# Shaping a nanobody to a charged, helical surface

A surface rich in glutamate and lysine poses an awkward chemical problem. Its charges are comfortable in water, so a binder that covers them must offer something in return, while also fitting the nonpolar patches between them. Our site is such a surface, mostly helical, on a YCII-related domain-containing protein from a Flavobacteriales bacterium.

Target sequence: MNEYILLIRAKGDPMAKLPKDKQRSHIEKTGAFIKSMHEEGVMTDAQPLKPQGAIVSKAEDKMVHIAIDTDREVIAGYYIIHAKTLDDAIKVAKSDPRFEEGNWKIEVRPVMQVEGINQ

Starting nanobody: DVQLQASGGGSVQAGGSLRLSCVASQNISGMFLMGWYRQVPGSQRERVALILKDGTLYAGSVEGRFTISRDNAKNSIYLQMNNLKPEDSAVYYCRAAGFSSYWGQGTQVTVSS

Backbone model:
Amino acid sequence: MNEYILLIRAKGDPMAKLPKDKQRSHIEKTGAFIKSMHEEGVMTDAQPLKPQGAIVSKAEDKMVHIAIDTDREVIAGYYIIHAKTLDDAIKVAKSDPRFEEGNWKIEVRPVMQVEGINQ
Amino acid sequence: DVQLQASGGGSVQAGGSLRLSCVASQNISGMFLMGWYRQVPGSQRERVALILKDGTLYAGSVEGRFTISRDNAKNSIYLQMNNLKPEDSAVYYCRAAGFSSYWGQGTQVTVSS
């Protein structure tokens, strides 16, 4: 089994224009999906993220930061999953009920094993 | 509540095939996952195969030999087991999970060498 991060991407809040009952249904469906995958041992972590934040970098020998541009696509959450292959991880991502409403993307990335960091 | 009934177990010689069925009492099209699991007495229950809304996952020990499938019109999932080996002998259980999780009663599979 290999570890993958699933980065949930969205522009704005894809649910904001839907009626409140659909927004609640979205939370309930995605929560139940996460619970089911966690009980299976497929998913070991899942968190929603606020769109507000900062990007830290180094420019001209100084540490700097800028606010995340919330008018662009941002990471709205993540999952940590375990699968045998990238193709299996993609099947898990495609099974997310969040795709029933709103314009979401899920970036599927294998976690690299590096001695001295996570080994 | 959803009731699951597993069937299709039996005895077979190594190299043989069996097809397990699991029939749900209600519509299963809304389930996030359905699967087959197996257990040998004294061991933990092992996942064999999962069917997700968009794809299937298999244990390494059964890949290429077993196929999980679903028929939403019949509220059923199946496990086609080919090239059976003695180590496949176990009680097989089906599961369906959505907002709640449901388990079927087991069906015995016995593979003789």
């Amino acid at each position: 089994m290999n570890e993958y991060i699933l980065l949930i991407r969205a522009k704005g809040d894809p649910m904001a224009k839907l009626p409140k009952d659909k927004q609640r249904s979205h939370i309930e469906k995605t929560g139940a999906f996460i619970k089911s995958m966690h009980e299976e041992g497929v998913m070991t972590d899942a968190q929603p993220l606020k769109p507000q934040g900062a990007i830290v970098s180094k420019a001209e020998d100084k540490m700097v930061h800028i606010a995340i541009d919330t008018d662009r696509e941002v990471i709205a959450g993540y999952y940590i999953i375990h699968a045998k292959t990238l193709d299996d991880a993609i099947k898990v991502a495609k099974s997310d009920p969040r795709f029933e409403e709103g314009n979401w993307k899920i970036e599927v990335r294998p976690v690299m094993q590096v001695e001295g960091i996570n080994q | 509540d959803v009731q699951l009934q597993a069937s299709g177990g039996g005895s077979v010689q190594a190299g043989g095939s069996l097809r397990l069925s699991c029939v749900a009492s209600q519509n299963i099209s809304g389930m996030f996952l359905m699967g087959w699991y197996r257990q040998v007495p004294g061991s933990q229950r092992e996942r064999v195969a999962l069917i997700l809304k968009d794809g299937t996952l298999y244990a390494g020990s059964v890949e290429g030999r077993f196929t999980i499938s679903r028929d939403n019109a019949k509220n059923s999932i199946y496990l086609q087991m080919n090239n059976l080996k003695p180590e496949d002998s176990a009680v097989y259980y089906c599961r369906a999970a959505g907002f709640s999780s449901y388990w079927g009663q087991g069906t015995q599979v016995t593979v003789s060498s």

The structures and binding changes here all come from a computational model, and none is measured. Residues are numbered sequentially along each chain, not by an antibody scheme. A script picks the substitutions, and each variant is built on, and compared with, the best design so far.

## L57R

Given L57R, the variant is expected to bind far more weakly than the starting design. The binder's Leu57, in CDR2, rests against the target's Asp88. Arginine might seem a natural partner for that acid, but the model finds no reliable pose. The target's Lys91 is also nearby, so this spot may suit an uncharged side chain.

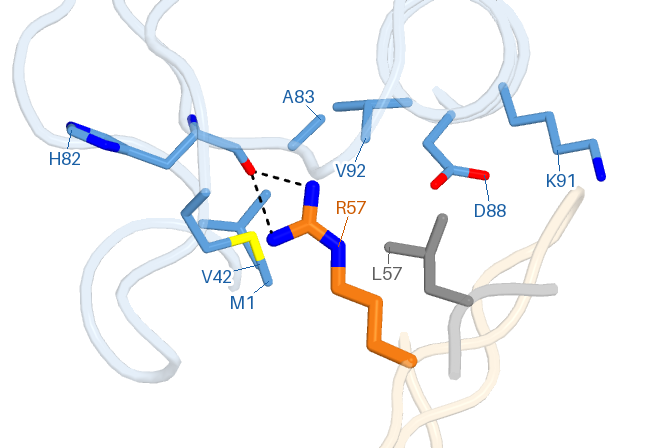
L57R near the target's Asp88, Lys91 and Val92, with the old side chain gray, the new one orange and target residues blue. Dashes in these pictures mark polar contacts in a single prediction; the discussion ignores those that don't recur across predictions.

## L33A + T56N

The model suggests that L33A + T56N raises affinity. In CDR1, Leu33 lies against the target's Ser36, Met37 and Glu40, whereas alanine only grazes the last two. In CDR2, Asn56 keeps the backbone hydrogen bond that threonine makes to the target's Lys91.

Other contacts shift: the binder's Phe32 reaches the target's Ser36 and its Ser101 bonds to Glu39, while its Arg47 loses a salt bridge to Glu40. A smaller residue 33 may let the loops settle differently, but neither substitution is tested alone. Both are carried forward.

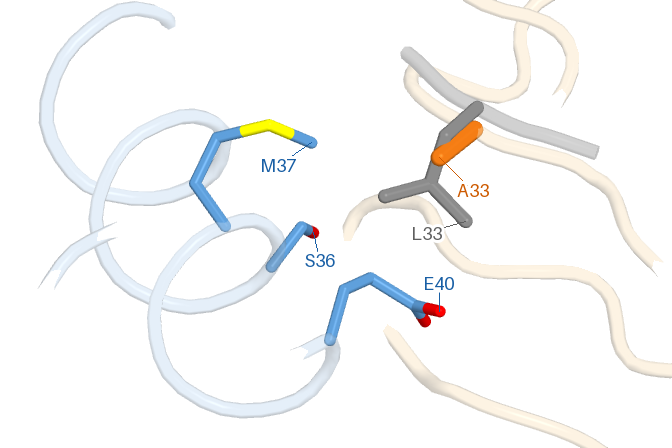
L33A beside the target's Ser36, Met37 and Glu40.

## L52R + K53S

With L52R + K53S, the binder is predicted to hold the target far more loosely, with no dependable pose. In CDR2, Leu52 sits against the target's Met37 and Val92, and Lys53 against its Ser95. Putting a charge on that nonpolar patch is plausibly costly, though shortening the lysine could also matter.

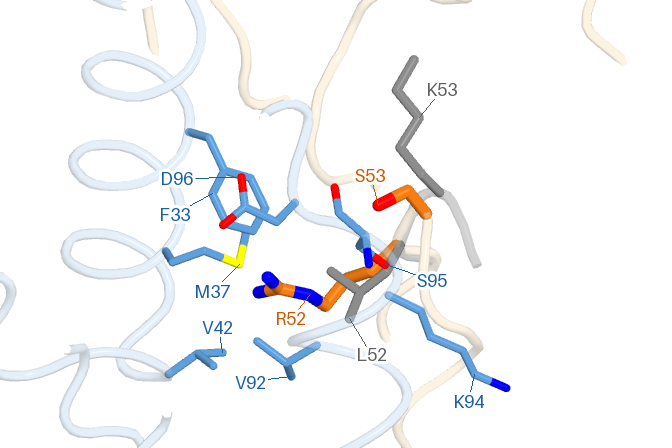
L52R + K53S, overlaid on the earlier design's pose, near the target's Met37, Val92 and Ser95.

## G98V + F99L

In the presence of G98V + F99L, modelled binding appears greatly diminished, and the pose becomes uncertain. In CDR3, the backbone of Gly98 hydrogen-bonds to the target's Ser36, while Phe99 covers its Glu28, Lys29 and Ala32. Valine restricts a backbone that glycine leaves flexible, and leucine lacks a flat ring. Either could unsettle the loop.

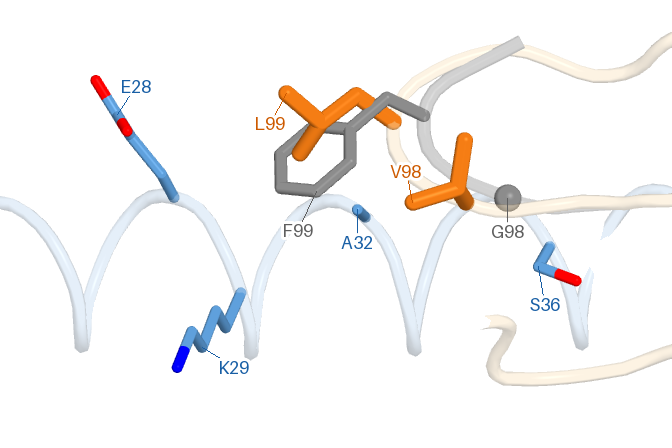
G98V + F99L beside the target's Glu28, Lys29, Ala32 and Ser36.

## F99W

In the F99W variant, the predicted interaction is about as strong as before. Tryptophan lies against the same target residues as phenylalanine: Glu28, Lys29 and Ala32. There seems to be room for the larger ring but no clear reward, so Phe99 stays.

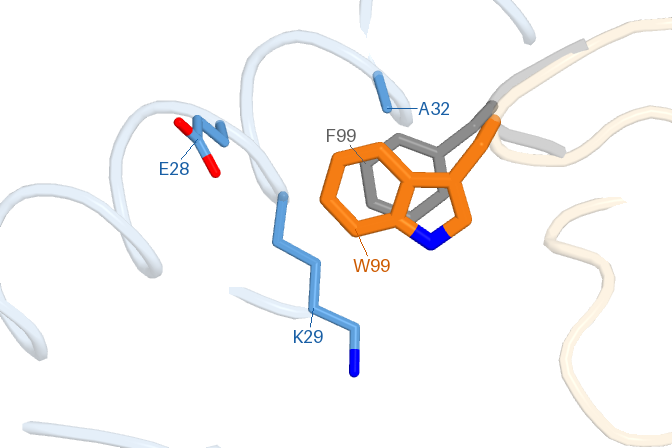
F99W against the target's Glu28, Lys29 and Ala32.

## N56H + G98D + F99W

Given N56H + G98D + F99W, binding is expected to fall far short of the best design so far. No trustworthy pose emerges. Since Trp99 is tolerated alone, suspicion falls on the other two positions, whose backbones bond to the target's Lys91 and Ser36. Aspartate at 98 would also add negative charge near an acid-rich helix.

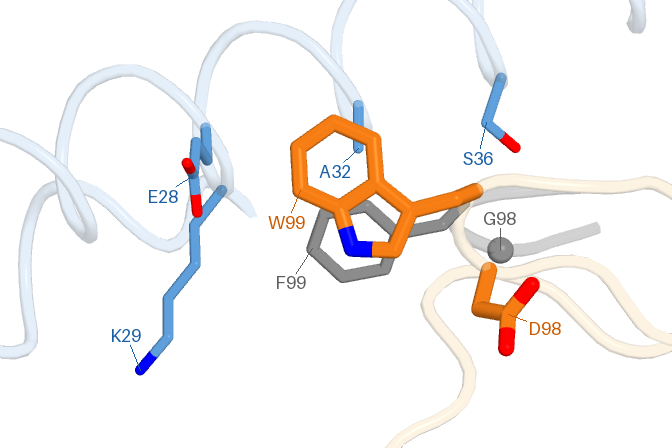
G98D and F99W near the target's Glu28, Lys29, Ala32 and Ser36.

## A33M + L52Y + N56Y

The model suggests that A33M + L52Y + N56Y leaves affinity much lower, and it cannot place the binder with confidence. All three side chains grow: Ala33 beside the target's Met37 and Glu40, Leu52 against its Met37 and Val92, and Asn56 at its Lys91. Crowding is a reasonable guess, though no single substitution can be blamed.

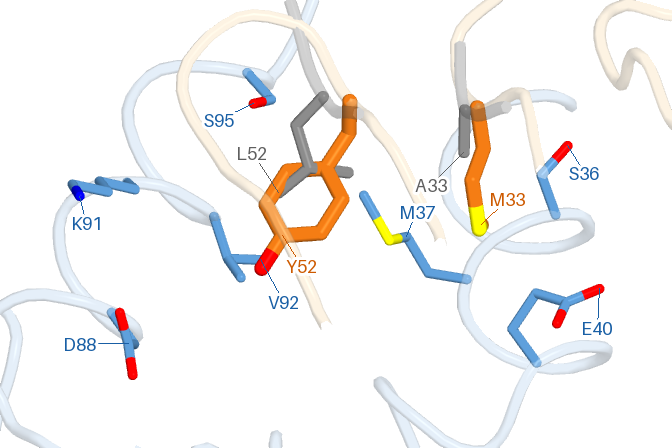
A33M and L52Y near the target's Met37, Glu40 and Val92.

## L52W + L57D

With L52W + L57D, the computed grip is far looser and no convincing pose remains. Tryptophan may be too bulky for Leu52's place on the target's Met37 and Val92. Leu57 now touches both Asp88 and Lys91 on the target, so an aspartate there would meet a like charge as well as an opposite one.

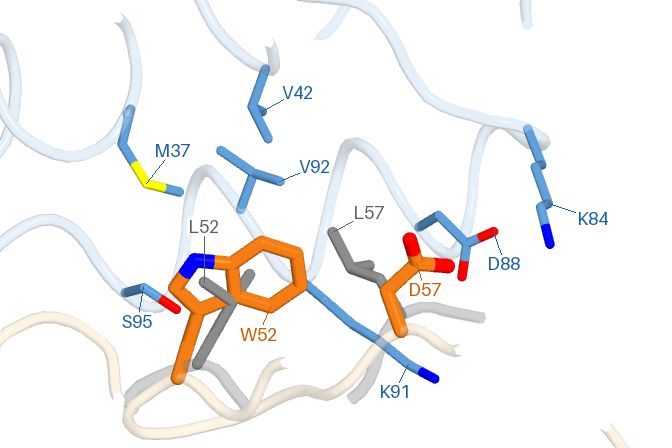
L52W + L57D among the target's Met37, Asp88, Lys91 and Val92.

## Y58W + S101R

In the presence of Y58W + S101R, predicted binding drops sharply, without a reliable pose. The binder's Tyr58 only brushes the target's Lys84 in this design, and its Ser101 hydrogen-bonds to Glu39. Arginine could in principle pair with that glutamate, so these contacts do not explain the loss.

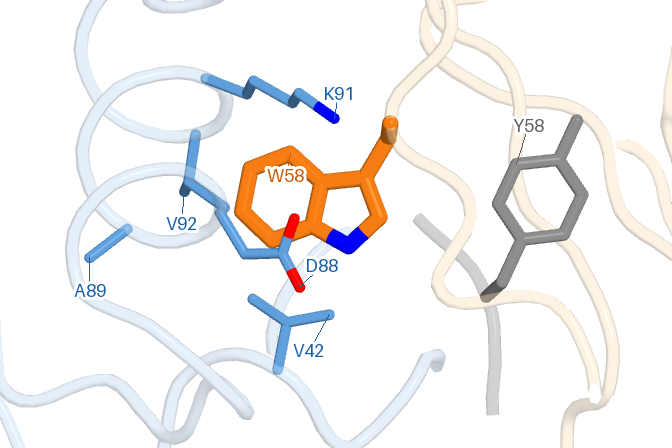
Y58W, overlaid on the earlier design's pose, near the target's Asp88, Lys91 and Val92.

## L50Q

In the L50Q variant, the modelled interaction is greatly weakened and the pose is in doubt. The binder's Leu50, in CDR2, leans on the target's Glu40, with Met37 and Val42 nearby. Glutamine could offer the acid a hydrogen bond, but the result suggests that nonpolar contact matters more here.

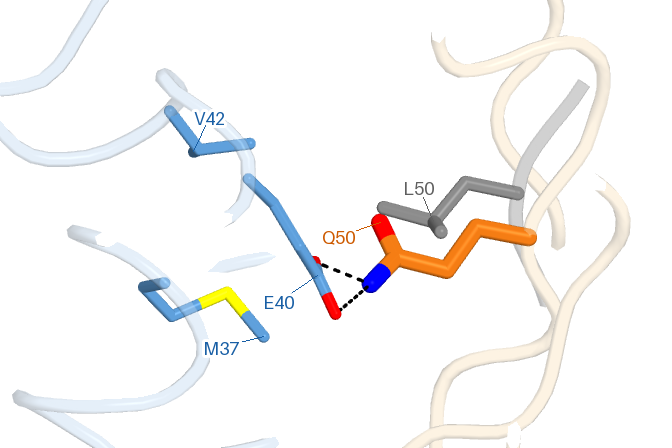
L50Q near the target's Met37, Glu40 and Val42.

## A97T

Given A97T, the variant is expected to surpass the best design so far. Ala97, in CDR3, makes only glancing contact with the target's Ser36 and Glu40. Threonine fits against Ser36 and hydrogen-bonds to Glu40, so a small addition of bulk and a hydroxyl probably put an underused position to work.

The binder's Ala33 also settles against Glu40, and its Arg95 bonds to the backbone of the target's Glu39. Its Ser101 lets go of Glu39, and its Lys53 comes close to the like-charged Lys29. Thr97 is carried forward.

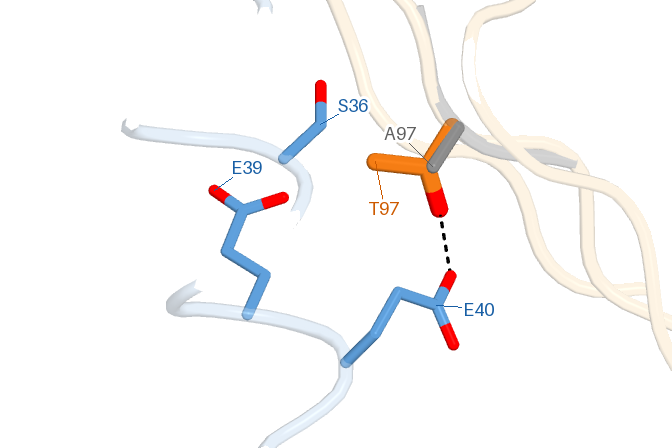
A97T beside the target's Ser36, Glu39 and Glu40.

## F32W + Y58R + T97L

The model suggests that F32W + Y58R + T97L lowers affinity considerably. In CDR1, Trp32 keeps phenylalanine's contacts with the target's Ala32, Phe33 and Pro97 but loses Lys29 and Ser36. Arg58 gives up the backbone hydrogen bond to the target's Lys84, and Leu97 touches Glu40 without bonding to it. Each loss could contribute.

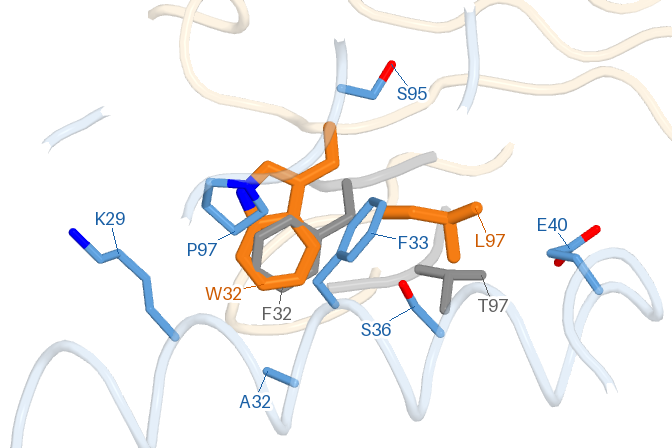
F32W and T97L near the target's Ala32, Phe33, Ser36, Glu40 and Pro97.

## F32W + D54A + L57R

With F32W + D54A + L57R, the binder is predicted to attach far more loosely, in no well-defined pose. Phe32 lies on the target's surface around Phe33, while Asp54 in CDR2 rests on its Lys94 and makes a backbone bond to its Ser95. Arg57, which would face the target's Asp88 and Lys91, already fares badly alone, so we learn little about the other two.

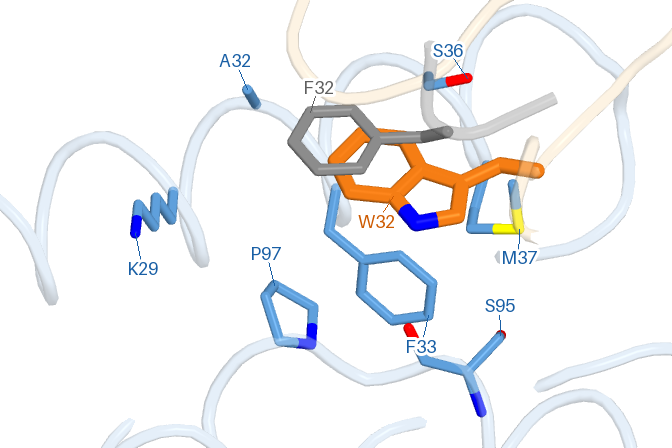
F32W near the target's Lys29, Ala32, Phe33, Ser36 and Pro97.

## F32N

In the presence of F32N, computed binding appears essentially unaffected. Asparagine gives up the ring's contacts with the target's Lys29, Ala32 and Pro97, but stays against Phe33 and hydrogen-bonds to Ser36. The binder's Phe99 gains a backbone bond to the target's Lys35, while its Lys53 loses both a salt bridge to Glu100 and its closeness to Lys29. The gains and losses seem to cancel, and Phe32 stays.

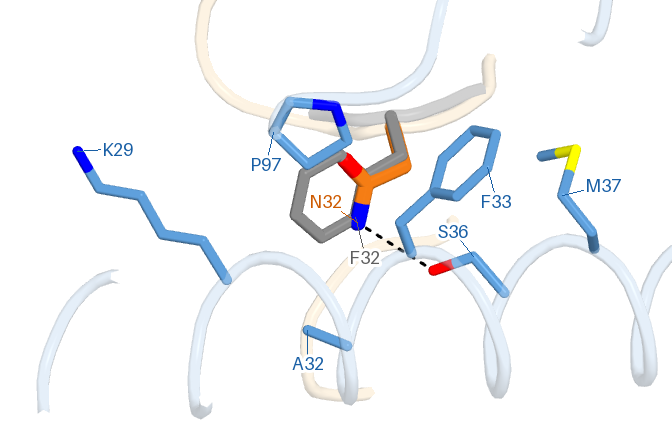
F32N beside the target's Ala32, Phe33, Ser36 and Pro97.

## D54L + R95W

In the D54L + R95W variant, the predicted interaction is much weaker, with no credible pose. Arg95, in CDR3, forms a salt bridge with the target's Glu40 and bonds to the backbone of Glu39, while Asp54 sits against the target's Lys94. Both substitutions remove a charge facing an opposite one, which likely makes these polar surfaces costlier to cover.

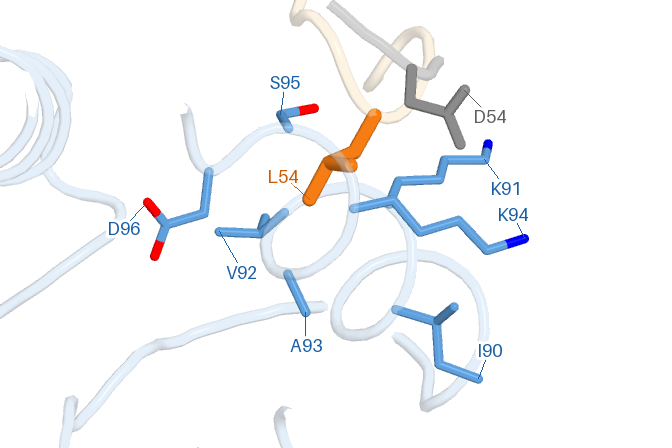
D54L, overlaid on the earlier design's pose, near the target's Lys91, Lys94 and Ser95.

## F32N + F99W + S100D

Given F32N + F99W + S100D, the variant is expected to bind more tightly than the best design so far. Asn32 touches the target's Phe33 and Ser36. Trp99 leaves the target's Glu28 and Lys29 to lie along Gly31, Ala32 and Lys35, with a backbone hydrogen bond to Lys35. The binder's Thr97 and Tyr37 gain packing against Glu40, while its Gly98 loses the bond to Ser36.

F32N and F99W each change little alone, and position 100 has no steady target contact as either serine or aspartate. The smaller residue 32 may let the tryptophan shift along the helix, or Asp100 may act indirectly. All three are carried forward.

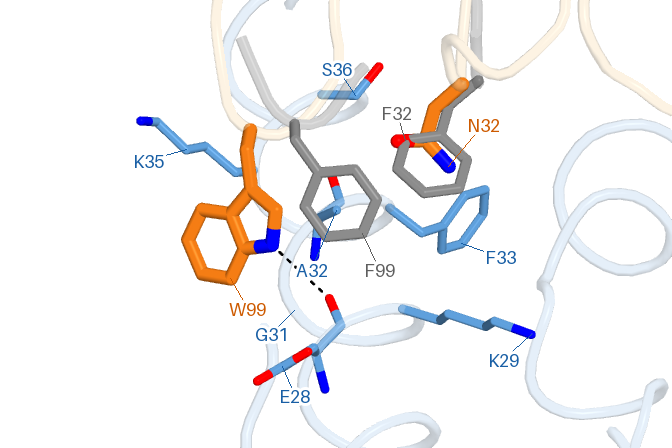
F32N and F99W near the target's Gly31, Ala32, Phe33, Lys35 and Ser36.

## L57D + R95K

The model suggests that L57D + R95K leaves affinity far lower, and the pose is again unresolved. The binder's Arg95 now forms its salt bridge with the target's Glu39 and also bonds to that residue's backbone. Lysine keeps the charge but lacks arginine's broad hydrogen-bonding group. Asp57 also replaces leucine against the target's Asp88 and Lys91, so the cause remains ambiguous.

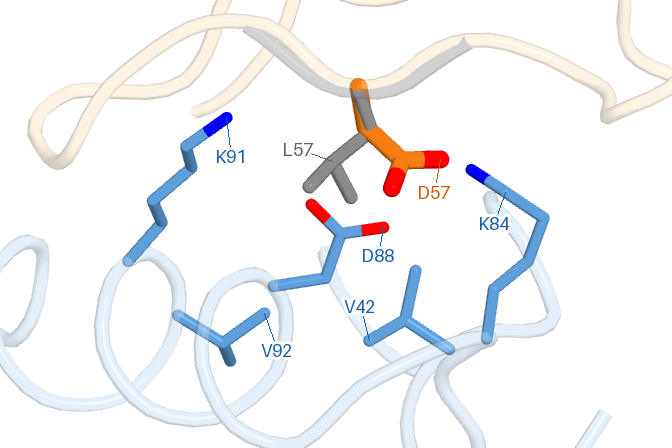
L57D, overlaid on the earlier design's pose, near the target's Asp88 and Lys91.

## G55T + T97N + G98R

With G55T + T97N + G98R, modelled binding is far looser. Yet Thr55, in CDR2, fits against the target's Lys91, which glycine only skims. Asn97 hydrogen-bonds to the target's Ser36, Glu39 and Glu40, and the backbone of Arg98 bonds to Ser36.

Packing is lost elsewhere, including the binder's Thr97 and Tyr37 against Glu40 and its Asp54 against Lys94. Replacing the glycines may also strain the loops. Extra hydrogen bonds do not guarantee a better interface.

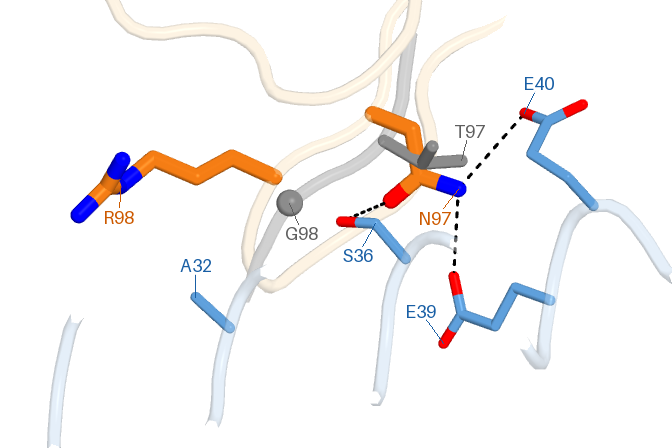
T97N and G98R near the target's Ala32, Ser36, Glu39 and Glu40.

## T97L

In the presence of T97L, predicted binding is greatly diminished. Leucine still lies against the target's Ser36 and Glu40 but loses threonine's hydrogen bonds to both. The binder's Arg95 also loses its packing and backbone contact with the target's Glu39. This isolated substitution suggests that a bulky, nonpolar side chain suits the spot poorly.

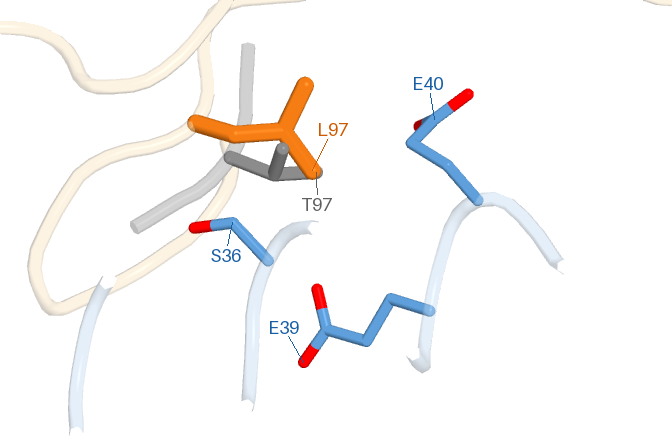
T97L beside the target's Ser36, Glu39 and Glu40.

## What this target wants

The best design overall carries F32N + L33A + T56N + A97T + F99W + S100D. It is predicted to bind far better than the starting nanobody, with a confidently modelled interface.

Final sequence: DVQLQASGGGSVQAGGSLRLSCVASQNISGMNAMGWYRQVPGSQRERVALILKDGNLYAGSVEGRFTISRDNAKNSIYLQMNNLKPEDSAVYYCRATGWDSYWGQGTQVTVSS

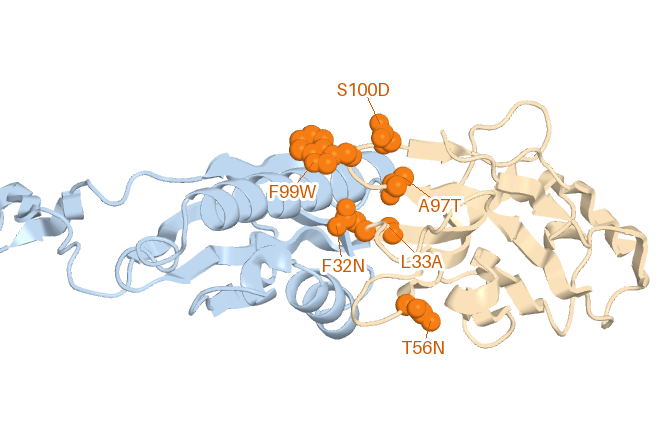
The final complex, with the target pale blue, the binder pale orange and side chains that differ from the start as orange spheres.

The predictions favor a close, largely polar fit around the target's Ser36, Glu39 and Glu40. The clearest preference is for threonine at binder position 97, small and able to hydrogen-bond. The binder's Arg95 pairs with Glu39, and its framework residues Tyr37 and Arg47 bond to Glu40. Further along that helix, the model favors Trp99 together with Asn32 and Asp100, while Ala33 earns its place jointly with Asn56.

In CDR2, the predictions favor keeping medium-sized, nonpolar leucines: Leu50 at the target's Glu40, Leu52 on Met37 and Val92, and Leu57 across Asp88 and Lys91. Around them, the binder's Asp54, Asn56 and Tyr58 supply backbone hydrogen bonds, and its Lys53 and Glu63 form salt bridges with the target's Glu100 and Lys84.

The clearest things to avoid are glutamine at binder position 50, arginine at 57 and leucine at 97. Replacing Leu52, Arg95 or Gly98 also looks risky, though that evidence comes only from combined substitutions. On this surface, a nearby charge is not by itself a reason to add the opposite one.